# Shaping a nanobody against a Thermus DUF5615 protein

How does a binder grip a surface that is part oily and part charged? This site on a DUF5615 domain-containing protein from Thermus sets proline, tryptophan and alanine beside glutamate, lysine and exposed backbone. Covering nonpolar groups usually pays, whereas polar groups need partners to replace the water they lose.

Target sequence: MKILVDMNLSPRWPKVLREAGHEAIWWKEVGAINAPDQALFAWAKEHGYIVLTADLDFPHLLALTGENGPSVLLLRLAYPEPPEATPWVLAALTTHKETLEKGAIAVIGPEKTRLRLLPLR

Starting nanobody: QVQLVESGGALVQPGGSLRLSCAASGFVSSILFVRWYRQAPGKEREWVAGIEISPGSTSYEDSVEGRFTISRDDARNTVYLQMNSLKPEDTAVYYCAALALDEDGSIVQYWGQGTQVTVSS

The two are predicted to dock like this:
Amino acid sequence: MKILVDMNLSPRWPKVLREAGHEAIWWKEVGAINAPDQALFAWAKEHGYIVLTADLDFPHLLALTGENGPSVLLLRLAYPEPPEATPWVLAALTTHKETLEKGAIAVIGPEKTRLRLLPLR
Amino acid sequence: QVQLVESGGALVQPGGSLRLSCAASGFVSSILFVRWYRQAPGKEREWVAGIEISPGSTSYEDSVEGRFTISRDDARNTVYLQMNSLKPEDTAVYYCAALALDEDGSIVQYWGQGTQVTVSS
């Protein structure tokens, strides 16, 4: 899977995702650190990346725009950092691979992962 | 769907060793990860160690790495936490948790009831 990691998350995320066999990049590698959320969002959709974030602005943008992507992994865990959060993210990527490729929001935590198909209504 | 039972908690002297067991029952084939958490009195529950059922990759919280070892026995559906060089700050209730697939495709965390470990002179 191709994952774009939001700058607000731990810098350890790209490494742990790459070690698990995913193509993972940190937003700093492709865009301005201070870029608006819409720029990150548009870039991810254009290049076929799933956005990993804890920022509720991304699901909100999907709801407002009605877009079919990018897919979002939204961390709603008390401790959203590797290695504690790693199993949740890896399990979602493996279990919901096809749905995330088509367009979805996976809300991860606090007790389970919930999936919402895009577009939101 | 998945039940977890911890055992092996005890009172032990500093520098001692203890092995905890987490026995799984129910739909054990749905289990993707098994993890150990601990909760000291007055503190939040914290992650300690984890094992991915396939391929068997392990991970540890920094303060226990090199002292604790997580392993499994597939024939018994049991995960172990070997705790060596125990310190008073390791005193806690230890919980086993499993990330598993639910029948609706959700990823859910199941918890055991916990086992008390006390490290004291």

All structures and outcomes here are computed rather than measured, so real binding may differ. Numbering is sequential along each chain. Each variant is made from, and compared with, the best design so far, called the parent sequence.

## The surface around target P87

Binder L99, in CDR3, rests against target P87 and W88. Is predicted binding preserved, improved or reduced by L to W at position 99?

Prediction: Reduced. No reliable bound arrangement emerges, perhaps because tryptophan overfills the space.

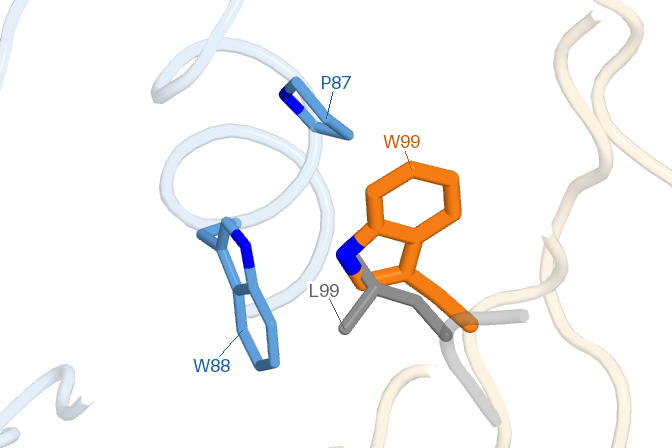
L to W at position 99, with the old side chain gray, the new one orange, and target P87 and W88 blue. These views use one predicted model apiece and draw its polar contacts as dashes; only those that persist from model to model count as bonds in the text.

Binder R35, in CDR1, also touches target P87 and hydrogen-bonds to the backbone of E84. Would R to V at position 35, with L to V at position 99, be expected to bind better or worse?

Prediction: Worse. The binder's placement becomes uncertain. Valine is shorter than either residue and lacks arginine's hydrogen-bond donors, so either mutation could be responsible.

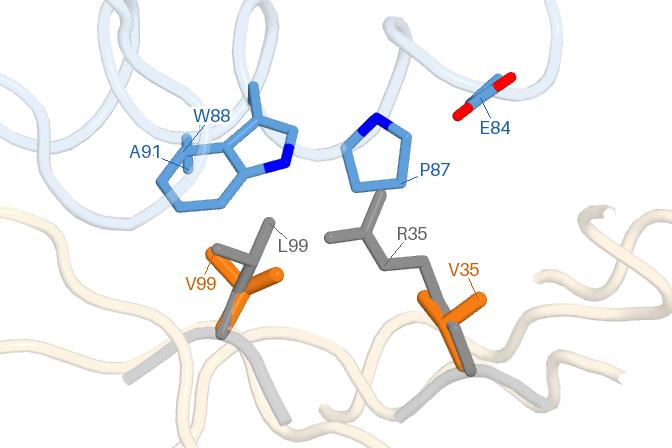
R to V at position 35 and L to V at position 99, with target E84, P87, W88 and A91.

## CDR3 beside target K112

Binder S106 only grazes target K112 and T113. Does S to E at position 106 tighten predicted binding?

Prediction: Yes, greatly, and this becomes the parent sequence. Glutamate still makes only glancing contact, and binder R35 loses touch with target P87. Contacts do not explain the gain, though attraction to the positive K112 might.

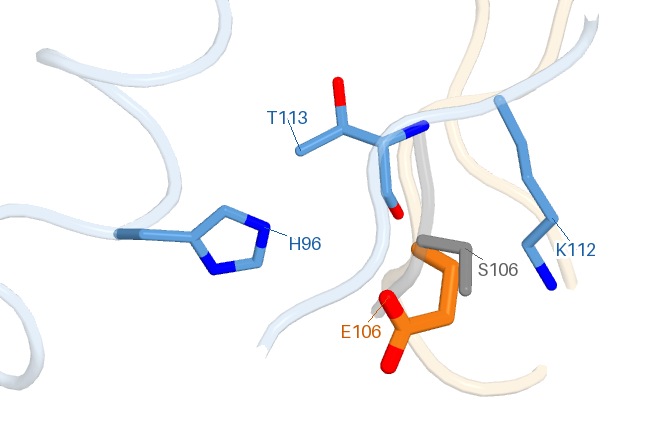
S to E at position 106, with target H96, K112 and T113.

What happens to modelled binding if that lightly touching glutamate is replaced, through E to Y at position 106?

Prediction: It falls sharply. Tyrosine lies against target K112 and R114, yet the added contact apparently cannot replace a negative charge beside these basic residues.

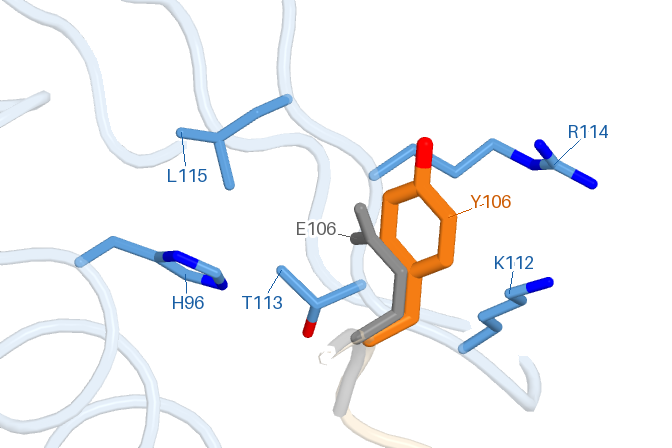
E to Y at position 106, with target K112, T113 and R114.

## The helical face and its borders

Binder F33 sits against target P87. Would F to I at position 33 be expected to bind better or worse than the parent sequence?

Prediction: Far worse, with no dependable docking. A flat ring probably covers proline better than a branched chain does.

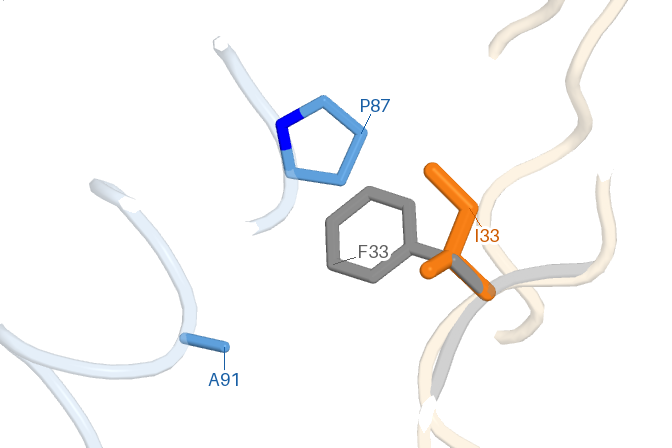
F to I at position 33, laid onto the earlier design's pose, with target P87 and A91.

Returning to binder L99, against target P87 and W88, does L to F at position 99 strengthen predicted binding?

Prediction: No, it weakens it greatly, leaving the complex uncertain. As with tryptophan, an aromatic ring seems a poor fit here.

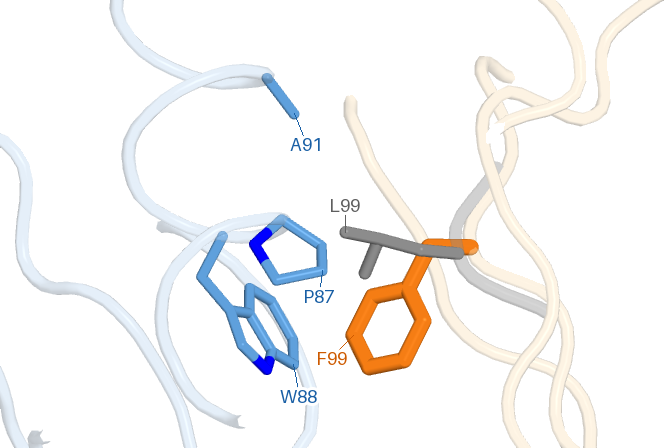
L to F at position 99, laid onto the earlier design's pose, with target P87, W88 and A91.

Binder S59 skims target P83, while binder V108 leans on target K112. Is modelled binding preserved, improved or reduced by S to I at position 59 plus V to I at position 108?

Prediction: Greatly reduced, without a trustworthy structure. Extra bulk may interfere at either position.

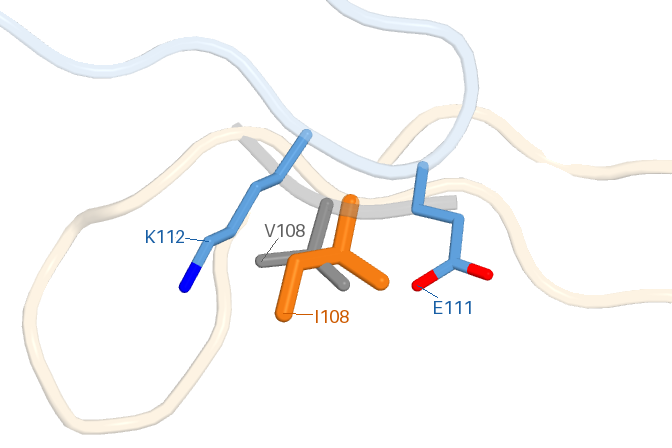
V to I at position 108, with target E111 and K112.

Binder I107 nestles among target W88, A91, A92, T95 and T113, and their backbones hydrogen-bond at T113. Binder F33 covers target P87. Would I to D at position 107, with F to M at position 33, be predicted to bind better or worse?

Prediction: Far worse, with no settled placement. Burying a charge in a largely nonpolar pocket is probably costly, although losing the ring may also contribute.

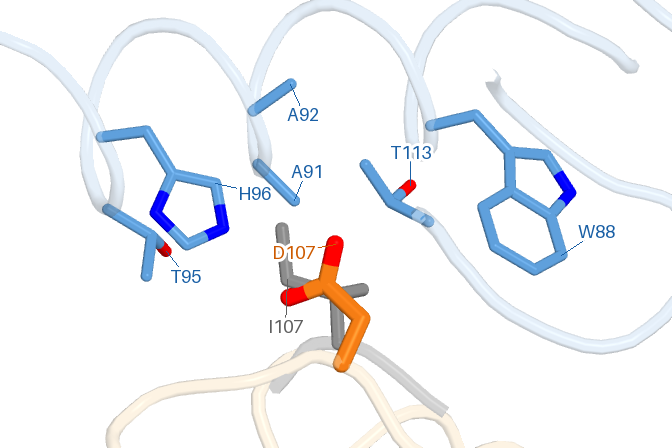
I to D at position 107, laid onto the earlier design's pose, with target W88, A91, A92 and T95.

Binder R35 retains its hydrogen bond to the target's E84 backbone. Does R to I at position 35 improve expected binding?

Prediction: No, it stays roughly level, and the parent sequence keeps arginine. Isoleucine gives up the bond but meets target P87, plausibly an even trade.

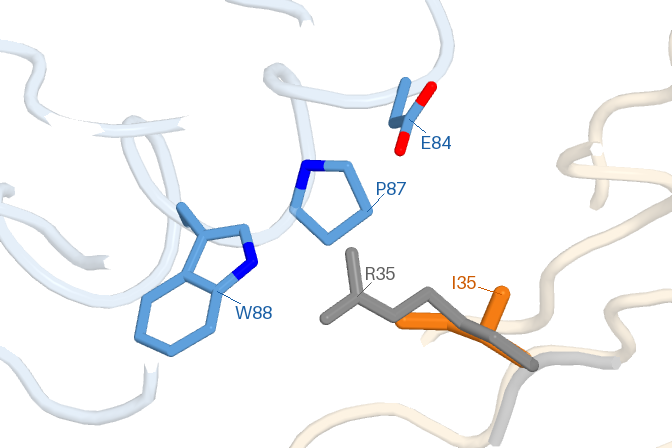
R to I at position 35, with target E84, P87 and W88.

## The target loop at E111 and K112

Binder Q109 touches target W88 and shares a backbone hydrogen bond with E111, while binder E106 brushes target K112 and T113. How does predicted binding respond to E to Q at position 106 plus Q to Y at position 109?

Prediction: It drops steeply, and no convincing complex forms. The lost charge, the bulky ring or both could be the cause.

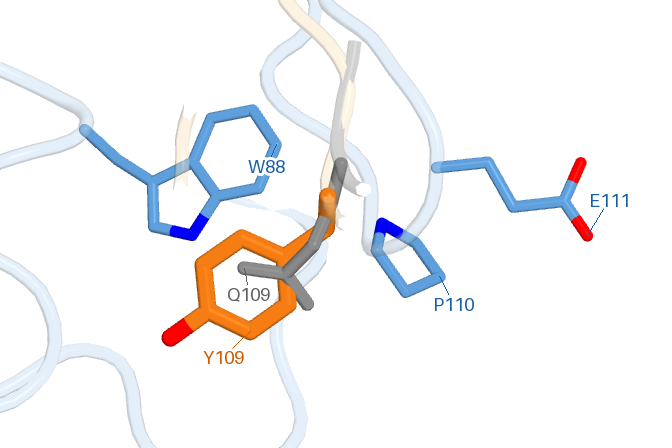
Q to Y at position 109, with target W88, P110 and E111.

Binder S54, in CDR2, has no lasting target contact, and binder V108 meets target K112. Would S to G at position 54, with V to A at position 108, be expected to bind better or worse?

Prediction: Better, and both mutations join the parent sequence. G54 makes no steady contact and A108 only skims target E111 and K112, but binder D102 gains a salt bridge to K112. Alanine may give the lysine room, though neither mutation is tested alone.

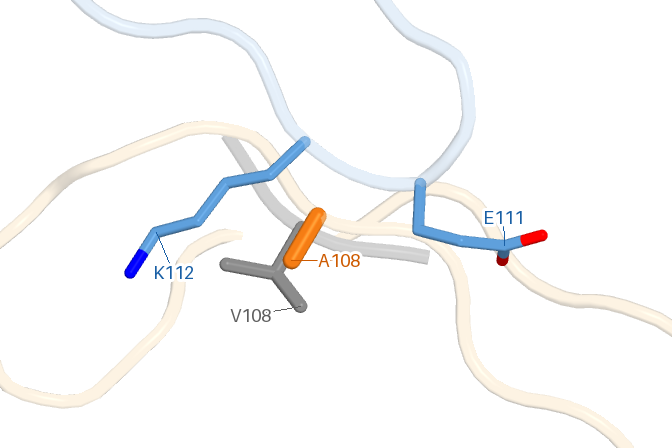
V to A at position 108, with target E111 and K112.

With binder Q109 against target W88 and backbone-bonded to E111, does Q to H at position 109 help modelled binding?

Prediction: No, it hurts badly, and the binder cannot be placed reliably. Together with the tyrosine variant, this suggests that flexible glutamine fits where rings do not.

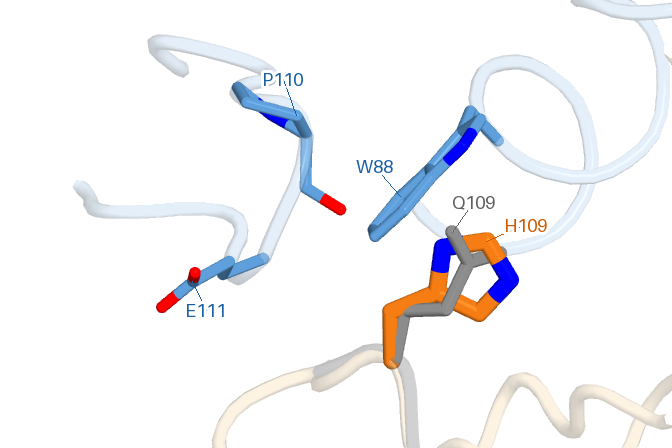
Q to H at position 109, with target W88, P110 and E111.

## CDR1 and CDR3 along the target helices

Binder R35 still donates its hydrogen bond to target E84. Is predicted binding preserved, improved or reduced by R to F at position 35?

Prediction: Greatly reduced. Phenylalanine exchanges that bond for contact with target P87, just as the tolerated isoleucine does. The contacts leave the difference unexplained, but the rigid ring may be too bulky.

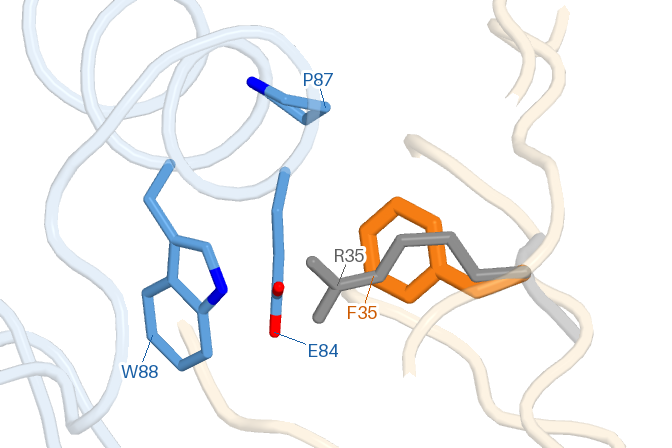
R to F at position 35, with target E84, P87 and W88.

Binder I107 fills the pocket between target W88 and T95. Would I to H at position 107 be expected to bind better or worse?

Prediction: Far worse, with no clear binding geometry. A polar ring probably matches neither the pocket's shape nor its chemistry.

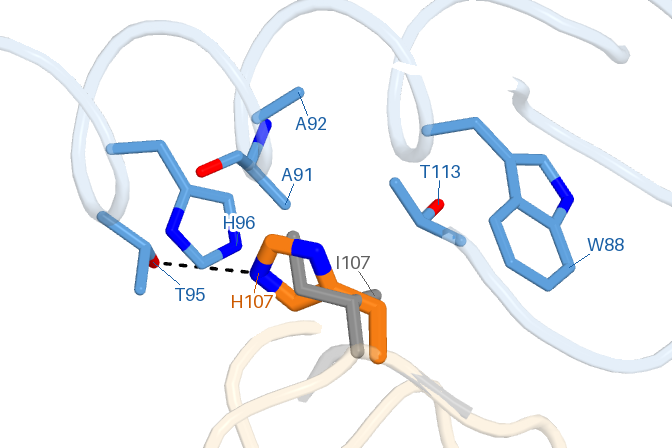
I to H at position 107, with target W88, A91, A92 and T95.

In the same pocket, does I to V at position 107 make the modelled binder stick better?

Prediction: No, binding is about the same, and isoleucine stays. Valine keeps the backbone bond and touches target W88, A91 and T95, but no longer presses against A92 or T113. Binder A108 gains contact with target K112. A smaller aliphatic group seems sufficient.

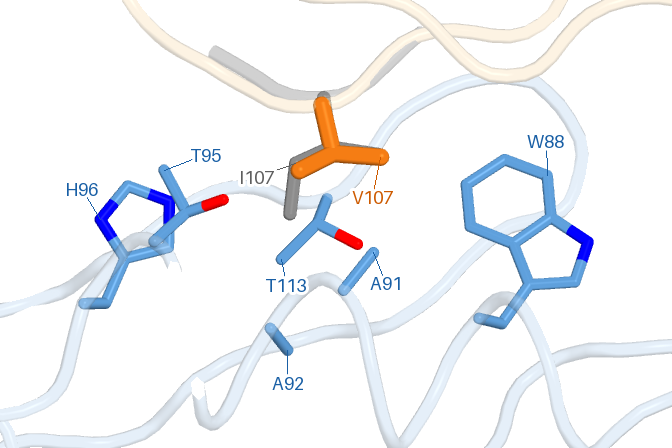
I to V at position 107, with target W88, A91, A92, T95 and T113.

Binder E106 now lies against target K112 and forms a salt bridge with it, while binder R35 holds the target's E84 backbone. What becomes of predicted binding after R to M at position 35 plus E to Y at position 106?

Prediction: It is reduced. M35 finds no steady partner, and Y106 meets target K112 and R114. Binder F33 gains target L90 and A91, but binder W111 loses its hydrogen bond to target E111. The lost polar interactions probably outweigh the added packing.

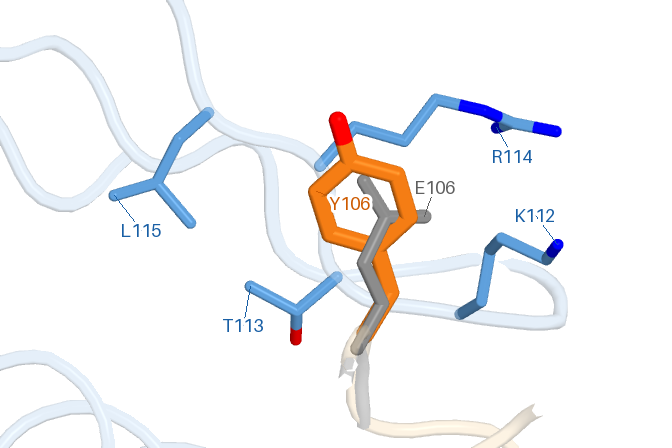
E to Y at position 106, with target K112, T113 and R114.

Binder L32 scarcely reaches target A91 and T95. Would L to M at position 32 be predicted to bind better or worse?

Prediction: Better, and the mutation is carried forward. Methionine settles against target A91, and binder F33 gains contact with target L90. The longer, flexible side chain may seat CDR1 more snugly.

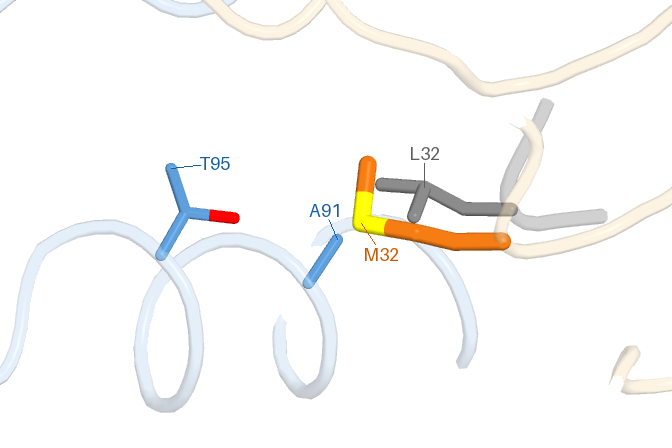
L to M at position 32, with target A91 and T95.

Binder I107 still contacts target W88, A91, A92, T95 and T113. Does I to E at position 107 improve expected binding?

Prediction: No, it becomes far worse. Glutamate keeps the backbone bond and adds hydrogen bonds to target T95 and H96, but loses W88 and A92. Binder E106 also stops packing against target K112. The new bonds apparently cannot repay the cost of burying a charge.

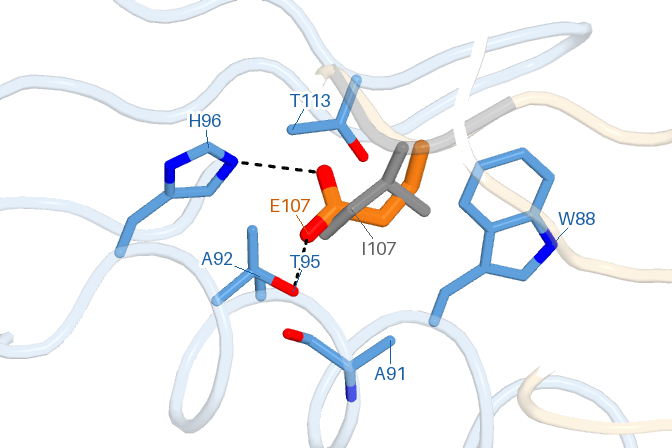
I to E at position 107, with target W88, A92, T95 and H96.

## The whole interface

The best design is predicted to bind far better than the start, with a confidently modelled interface. It carries L to M at position 32, S to G at position 54, S to E at position 106 and V to A at position 108.

Final sequence: QVQLVESGGALVQPGGSLRLSCAASGFVSSIMFVRWYRQAPGKEREWVAGIEIGPGSTSYEDSVEGRFTISRDDARNTVYLQMNSLKPEDTAVYYCAALALDEDGEIAQYWGQGTQVTVSS

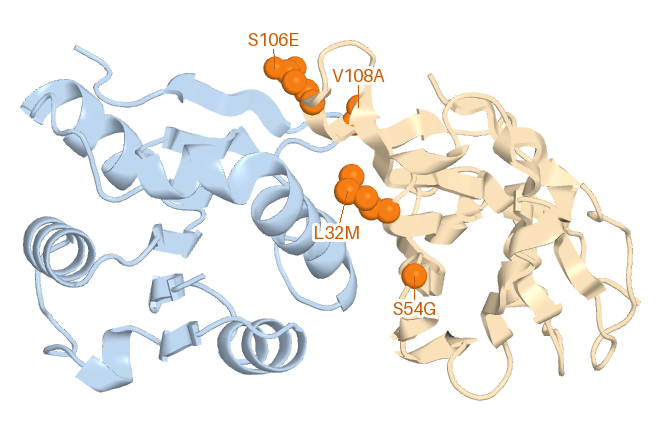
The final complex, with the target pale blue, the binder pale orange and side chains that differ from the start as orange spheres.

On the target's helices, the predictions favor closely fitted nonpolar binder residues: methionine at 32, phenylalanine at 33, leucine at 99, and isoleucine or valine at 107. Position 35 accepts arginine or isoleucine. Framework W47, never varied, covers target P83 and E84.

Alongside, binder I107 and Q109 pair their backbones with target T113 and E111. The predictions favor negative charge around target K112, supplied by binder E106 and D102, and possibly a small residue at 108. They disfavor aromatic rings at 35, 99, 106 and 109, and polar or charged side chains at 107, even where these add contacts.